# Editing a nanobody against a CENP-V/GFA domain protein

The surface this nanobody covers is built from strands, adjoining loops and a short helix on a CENP-V/GFA domain-containing protein from leotiomyceta. It mixes basic side chains with hydrophobic ones. All structures here, and every verdict on whether binding improved or declined, came from computation rather than measurement.

Target sequence: MSQKPSSPPTTVTGSCLCQAVKYTVSGSPRGTVLCHCSNCQKTTGSAFANNLRVLKSKLTILSGEDKIKCHKDSNTKSGIELSRYFCGDCGSPVYLTNPEFQGLVVLYTGCIDTDAKHERPRGEMFGENTRKWFAGVEGASKL

Starting nanobody: QVQLQESGGGLVQAGGSLRLSCAASGNSFLLFEVGWYRQAPGKEREFVAAIDIGGDPDYADSVKGRFTISRDNAKNTVYLQMNSLKPEDTAVYYCASLLVLYWGQGTQVTVSS

Predicted complex (target, then binder):
């Protein structure tokens, strides 16, 4: 079978800092986007968030679902209220959801444990908020 | 400029079939994760189907078994094959790049009884 049209599904795994929350993502999720908006900077405590967009049906919370807390973020640049989920024990930001895109989950790549954490961002959003010392990701589209 | 173009909508009798296309212009990463959504008059936009870059699909329960999402990466295009259409499938169908959260212009599908 030298010419299969697709690879077997690749499993992504992730966890919060204290390891109470663990998850898997099935399928072939790829393509991350940096977000430079101020809410993402505050949520991650960093210069940006790196976000992996996955279908909700492919995300399985293996443990710690009872530890996950939600913050409703209504003051966003898009005007849409986002639900930002984090581990209530250690504070790790885990994922967010957007009501305009049902069935989509956005994972923060900082929690990814597998090689998917090395995926190069394909784009950058809200570039006007980019830290002045950061030149951007080579090859990424400015969105 | 990021753009998505839907095509293939139209008028069809109940029980018929249509095939929608979503083509991307510009960077091919627009089609890494693609969703089809639909909006009937007076209703909220709802999820229909999605497909990742590896071809792994997902469907809303209301369309399972009748609709098939597929992709042709060489043509930078995603398709939605809609069979056994019902009047309740009447809506504007939107293609969305889920990687960058952009909507296409929409294509009207009308299913007459």
């Amino acid at each position: 079978m030298s010419q299969k049209p697709s690879s077997p599904p690749t499993t992504v795994t992730g966890s919060c800092l204290c390891q109470a929350v663990k998850y898997t993502v099935s399928g072939s999720p790829r393509g991350t986007v940096l977000c430079h908006c101020s809410n993402c900077q505050k949520t991650t405590g960093s210069a940006f968030a790196n976000n992996l967009r996955v279908l909700k049906s492919k995300l399985t919370i293996l443990s710690g679902e009872d530890k996950i807390k939600c913050h409703k973020d209504s003051n966003t640049k898009s005007g849409i209220e986002l639900s930002r989920y984090f581990c209530g024990d250690c504070g790790s930001p885990v994922y967010l959801t957007n009501p305009e895109f049902q069935g989509l989950v956005v994972l923060y790549t900082g929690c990814i444990d597998t090689d998917a954490k090395h995926e190069r961002p394909r784009g950058e959003m809200f570039g006007e908020n980019t830290r002045k010392w950061f030149a951007g990701v080579e090859g990424a589209s400015k969105l | 400029q990021v753009q998505l173009q839907e095509s293939g909508g139209g008028l069809v009798q109940a029980g018929g079939s249509l095939r929608l296309s979503c083509a991307a212009s510009g960077n091919s990463f627009l089609l890494f994760e693609v969703g089809w959504y639909r909006q009937a008059p007076g209703k909220e936009r709802e999820f229909v189907a999605a497909i990742d870059i590896g071809g792994d699909p997902d469907y809303a329960d209301s369309v399972k078994g009748r609709f098939t999402i597929s992709r042709d990466n060489a043509k930078n295009t995603v398709y939605l094959q809609m069979n056994s259409l019902k009047p309740e499938d009447t809506a504007v169908y939107y293609c969305a790049s889920l990687l960058v959260l952009y909507w296409g212009q929409g294509t009207q599908v009308t299913v007459s009884s």

Residues are numbered sequentially along each chain, not by an antibody scheme. Initially, the binder's CDR1 lay against target Arg30, Arg122 and Ser141, and CDR2 ran beside target Leu55, Ser57 and Lys58. CDR3 met target Arg53 and, with the framework, surrounded target Phe101. Each candidate was made from the incumbent, the best design so far.

1. The first candidate carried F29A, and predicted binding dropped. In CDR1, binder Phe29 had rested against target Arg122 and Ser141, whereas alanine only grazed Ser141 and Leu143. A methyl group was probably too small to cover this patch.

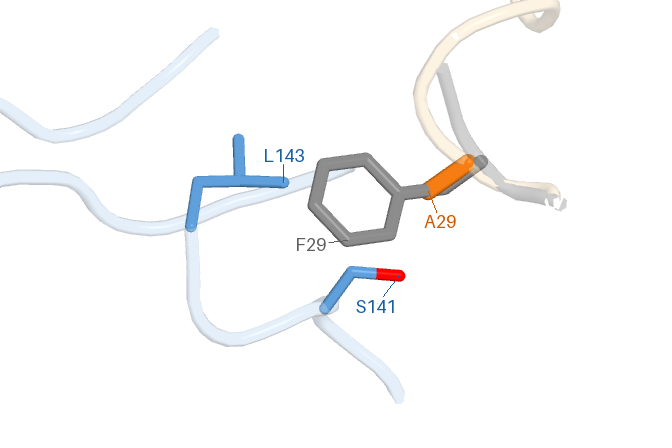
F29A near target Ser141 and Leu143, with the old side chain gray, the new one orange and target residues blue, as in all close-ups. The close-ups each come from a single predicted structure, whose polar contacts are dashed; the text follows the consensus of the predictions, so the two can differ.

2. D58N+L98K fell far below the incumbent in the model. Binder Asp58 in CDR2 had hydrogen-bonded to target Ser57, and Leu98 in CDR3 had packed against target Phe101 and Leu104. Neither replacement held a stable contact, and the nanobody docked differently. Lysine plausibly suited that hydrophobic site poorly, though either edit could have been responsible.

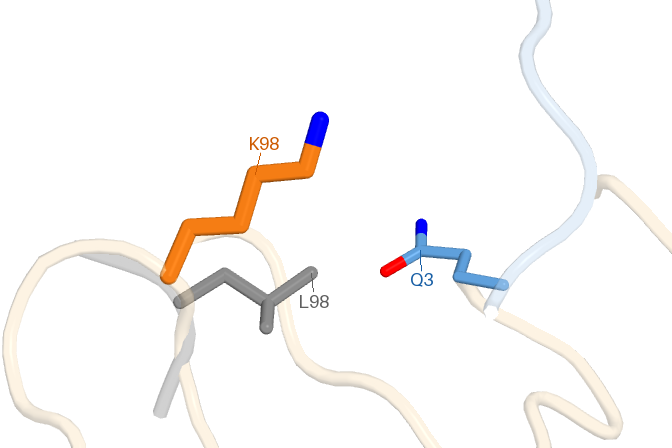
L98K with target Gln3, the old binder overlaid on the new pose.

3. Against the incumbent, L101I was predicted to make a poorer binder. Leucine at this CDR3 position had touched both Arg53 and Phe101 of the target, but isoleucine kept only Phe101. The two are isomers, so side-chain shape apparently mattered for reaching the arginine.

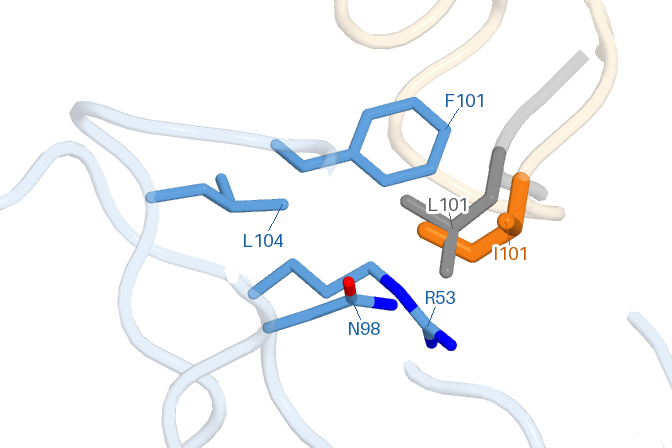
L101I among target Arg53, Asn98, Phe101 and Leu104.

4. With P57Y+A96R, the modelled interaction suffered badly. In CDR2, binder Pro57's backbone hydrogen bond to target Lys58 gave way to tyrosine contacts with target Ser6. In CDR3, Arg96 formed a salt bridge to target Glu100, where alanine had only brushed Phe101. However, the binder shifted, and its Ala50 left target Leu55. The new bonds may have come at the expense of the overall fit.

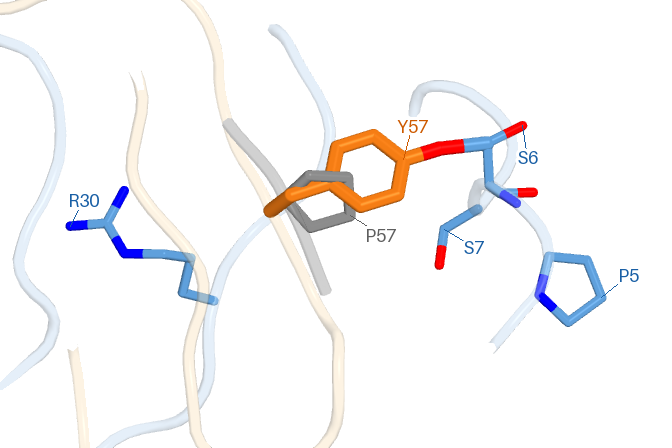
P57Y near target Pro5, Ser6, Ser7 and Arg30, the old binder overlaid on the new pose.

5. Once F32L+G54L was made, the nanobody was expected to bind less well. Binder Phe32 in CDR1 had covered target Arg30, Gly31 and Arg122, while leucine scarcely reached Arg122. Leu54 in CDR2 gained packing against Arg30, but this seemingly could not replace the broad face of the ring.

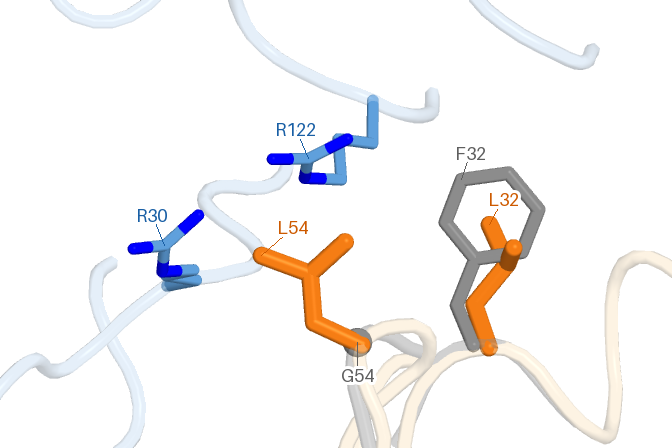
F32L+G54L with target Arg30 and Arg122, the old binder overlaid on the new pose.

6. Engineering in D58E+L98G gave the target a far looser predicted partner. Binder Glu58 still hydrogen-bonded to target Ser57 and added packing on Leu55. Gly98, lacking a side chain, lost the leucine's hold on target Phe101 and Leu104, and the pose moved. That loss was a likely cause, although it was not tested alone.

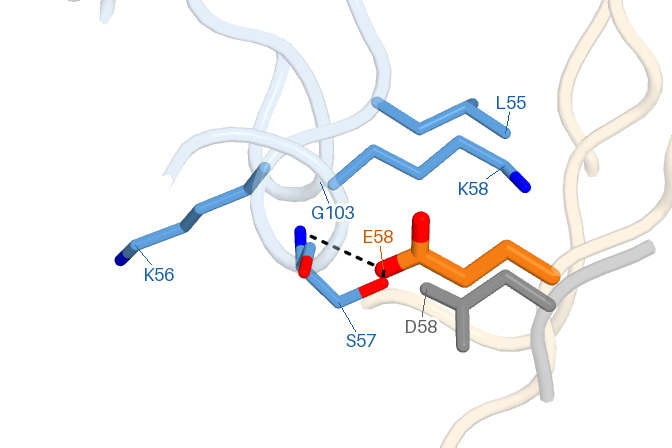
D58E beside target Leu55, Lys56, Ser57 and Lys58.

7. Next came G54D, and computed binding rose. The binder's glycine had made only glancing contacts. Aspartate hydrogen-bonded to the backbone of target Ser28 and formed a salt bridge with target Lys58, as binder Asp52 now did too. Extra negative charge appeared to suit this basic edge, and the candidate became the incumbent.

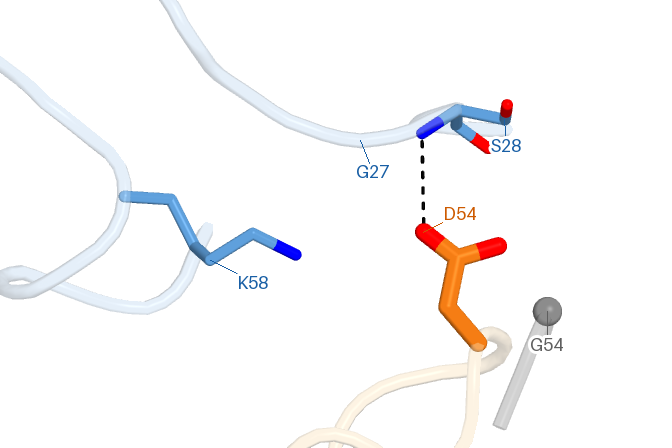
G54D with target Gly27, Ser28 and Lys58.

8. D54S underperformed the incumbent in the prediction. Serine hardly touched target Ser28, and the salt bridges from binder positions 52 and 54 to target Lys58 both vanished. A small polar group was apparently no substitute for the carboxylate, so Asp54 stayed.

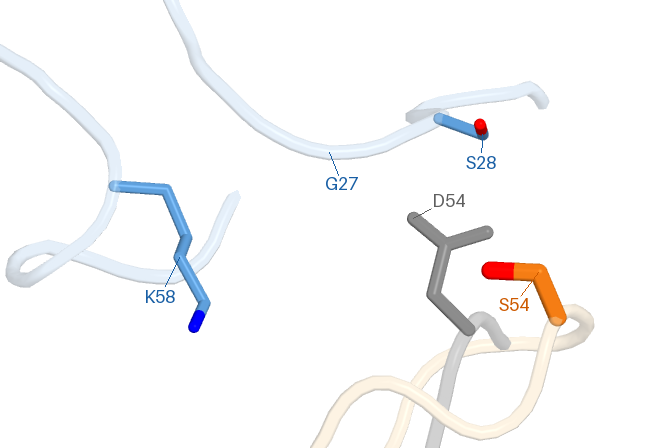
D54S with target Gly27, Ser28 and Lys58.

9. Relative to the incumbent, F29L+L101Y was predicted to yield a better binder. Binder Leu29 kept the packing on target Arg122 but gave up Ser141. Binder Tyr101 retained target Arg53 and Phe101 and extended to Leu104 and Met125. The wider coverage may have explained the gain, though the edits were not separated. Both were carried forward.

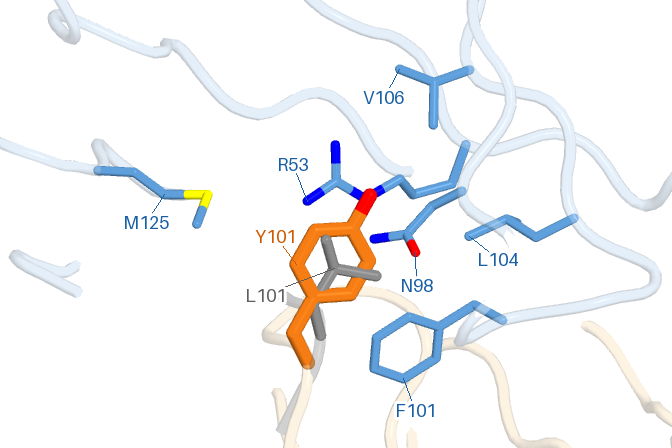
L101Y among target Arg53, Phe101, Leu104 and Met125.

10. The computed interaction deteriorated sharply with F32E+I51L. Binder Glu32 formed a salt bridge with target Arg122 but surrendered the ring's packing there and on Arg30 and Gly31. In CDR2, Leu51 lost the isoleucine's faint touch on target Leu55. Binder Leu29 and Leu99 also shed contacts, suggesting that one charge pair could not make up for the lost packing.

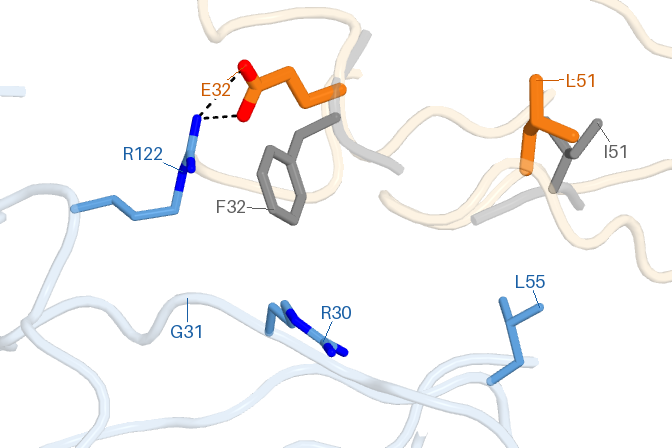
F32E+I51L with target Arg30, Gly31, Leu55 and Arg122.

11. With E33D+Y101L in place, the nanobody was predicted to bind worse. Binder Glu33 in CDR1 had lain against target Arg53, which the shorter aspartate only skimmed. Binder Leu101 kept target Phe101 but lost Arg53, Leu104 and Met125. Both edits thus pulled away from the same arginine.

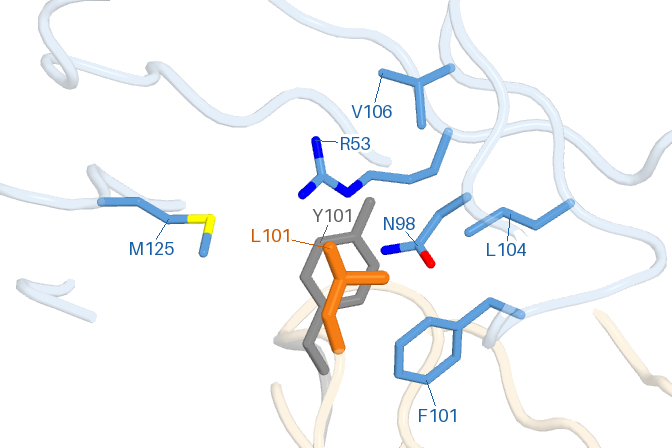
Y101L among target Arg53, Phe101, Leu104 and Met125.

12. E33I+Y101D offered the target a tighter partner, according to the model. Binder Ile33 packed against target Arg53, as glutamate had. Binder Asp101 formed a salt bridge with that arginine and still touched target Phe101 and Met125, while binder Asp56 gained a salt bridge to target Lys58. Arg53 now had both a nonpolar neighbour and a countercharge, a plausible benefit. This candidate became the incumbent.

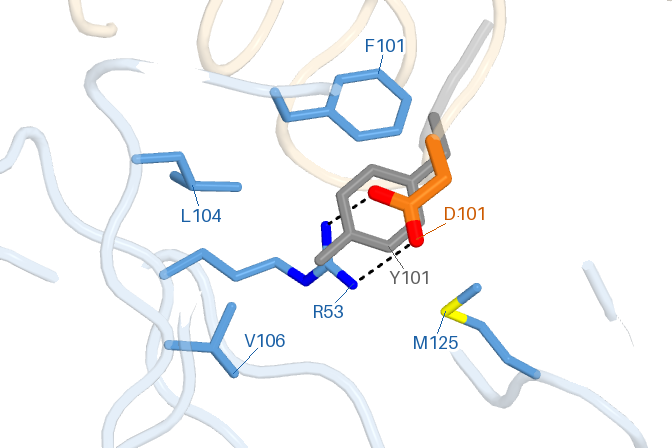
Y101D among target Arg53, Phe101, Leu104 and Met125.

13. When N27R+I53V was tried, predicted binding dropped steeply. In CDR1, Arg27 was as marginal near target Ser141 as asparagine had been, and in CDR2, Val53 actually gained contact with target Arg30. The edited sites explained little, but binder Leu29 lost target Arg122, and Phe32 lost Arg30 and Gly31, suggesting that CDR1 had been unseated.

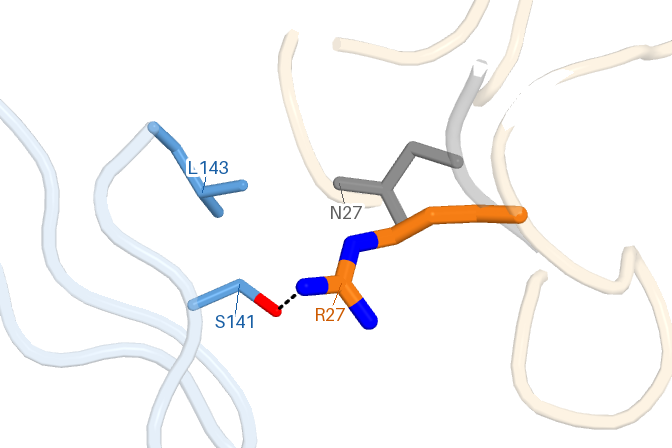
N27R near target Ser141 and Leu143.

14. L29T+D101F ranked below the incumbent in predicted binding. Binder Thr29 traded packing on target Arg122 for a hydrogen bond to Ser141. The binder's new Phe101 lay against target Arg53, Phe101 and Leu104, but could not form the aspartate's salt bridge. Either exchange could have been costly.

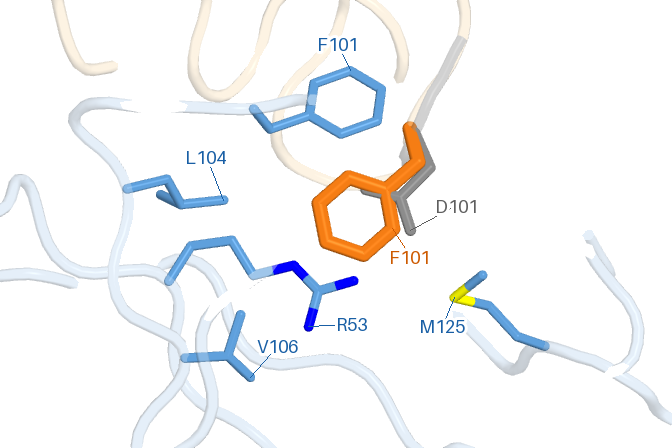
D101F among target Arg53, Phe101, Leu104 and Met125.

15. Compared with the incumbent, I33D was predicted to leave a much poorer binder. Aspartate made little contact with target Arg53 despite their opposite charges, and binder Asp101 lost target Met125. Since both isoleucine and glutamate had packed on Arg53, position 33 seemed to need enough hydrocarbon to lie along it. Repulsion from Asp101 may also have contributed.

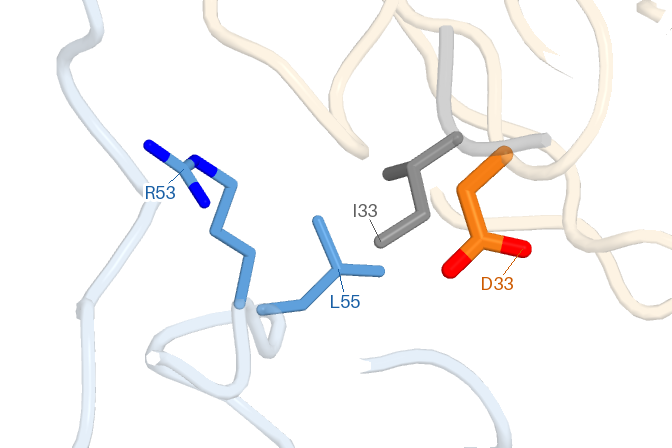
I33D with target Arg53 and Leu55.

16. The modelled interaction weakened with F32Y+D101P. Binder Tyr32 preserved the ring's contacts and added a hydrogen bond to target Arg122. Binder Pro101 kept target Phe101 and Met125 but lost the salt bridge to Arg53, and binder Leu99's backbone bond to Arg53 disappeared too. The contacts pointed toward proline as the cause, leaving tyrosine's own effect unknown.

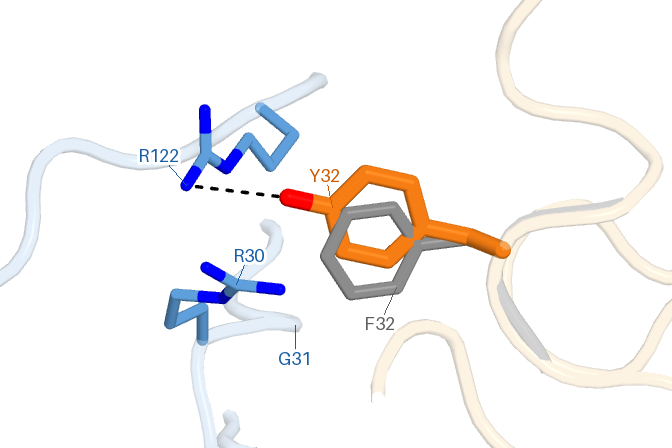
F32Y with target Arg30, Gly31 and Arg122.

17. After D58N+S97V, the nanobody was expected to bind far worse. Binder Asn58 touched target Leu55 instead of hydrogen-bonding to Ser57, while Val97 in CDR3, like serine, only brushed target Phe101. The pose shifted, and binder Leu29 and Phe32 lost packing. Both candidates containing D58N had changed pose, which cast suspicion on that edit without isolating it.

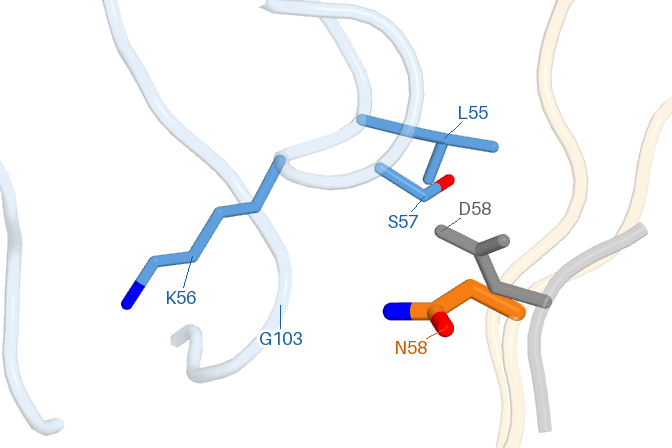
D58N near target Leu55, Lys56, Ser57 and Gly103.

18. Introducing L99I+D101G gave the target a looser predicted partner. In CDR3, Ile99 kept the backbone hydrogen bond to target Arg53 but lost leucine's packing on Gly31, Val33 and Arg53. Binder Gly101 gave up the salt bridge and was barely in reach of target Phe101. Small gains elsewhere apparently did not compensate.

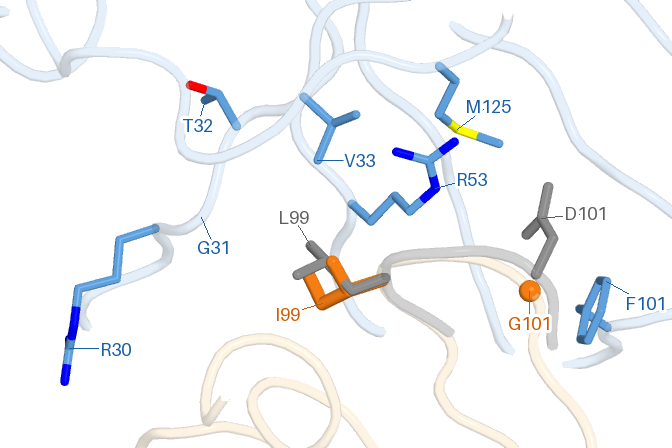
L99I+D101G with target Gly31, Val33, Arg53, Phe101 and Met125.

The best design overall was candidate 12, which differed from the start by F29L+E33I+G54D+L101D. It was predicted to bind far better than the starting nanobody, with a confidently modelled interface.

Final sequence: QVQLQESGGGLVQAGGSLRLSCAASGNSLLLFIVGWYRQAPGKEREFVAAIDIDGDPDYADSVKGRFTISRDNAKNTVYLQMNSLKPEDTAVYYCASLLVDYWGQGTQVTVSS

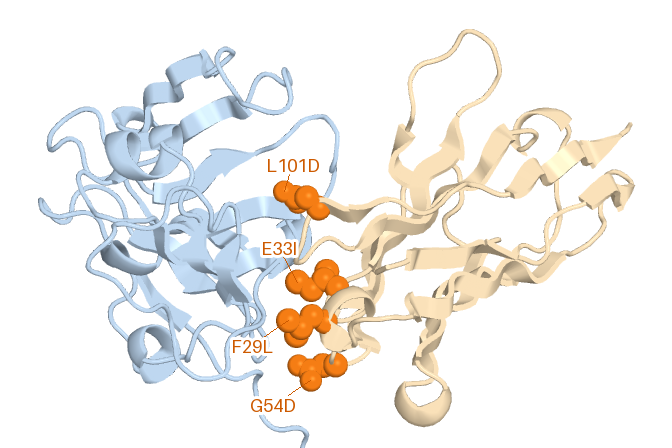
The final complex, with the target pale blue, the binder pale orange and the side chains that differ from the start as orange spheres.

## What this target wants from a binder

The predictions favored surrounding target Arg53 with a packing side chain at binder position 33, a carboxylate at 101 and backbone hydrogen bonds from Leu98 and Leu99. Binder Leu98, Tyr37, Ala96 and Trp103 enclosed target Phe101, while Leu99 covered target Gly31 and Val33.

In CDR1, they favored an aromatic ring at 32, spanning target Arg30, Gly31 and Arg122, and a sizeable hydrophobic residue at 29. In CDR2, they favored aspartates. In the final model, binder Asp54 paired with target Arg30 rather than its earlier partner Lys58, Asp56 paired with Lys58, and Asp58 hydrogen-bonded to Ser57.

The single edits to avoid, by these predictions, were alanine at 29, aspartate at 33, serine in place of Asp54 and isoleucine at 101. Paired edits argued less directly against removing the ring at 32 or replacing Asp58, Leu98 or Asp101. Acidic residues were favored where they could reach a basic partner, but opposite charge alone did not seem to repay lost packing.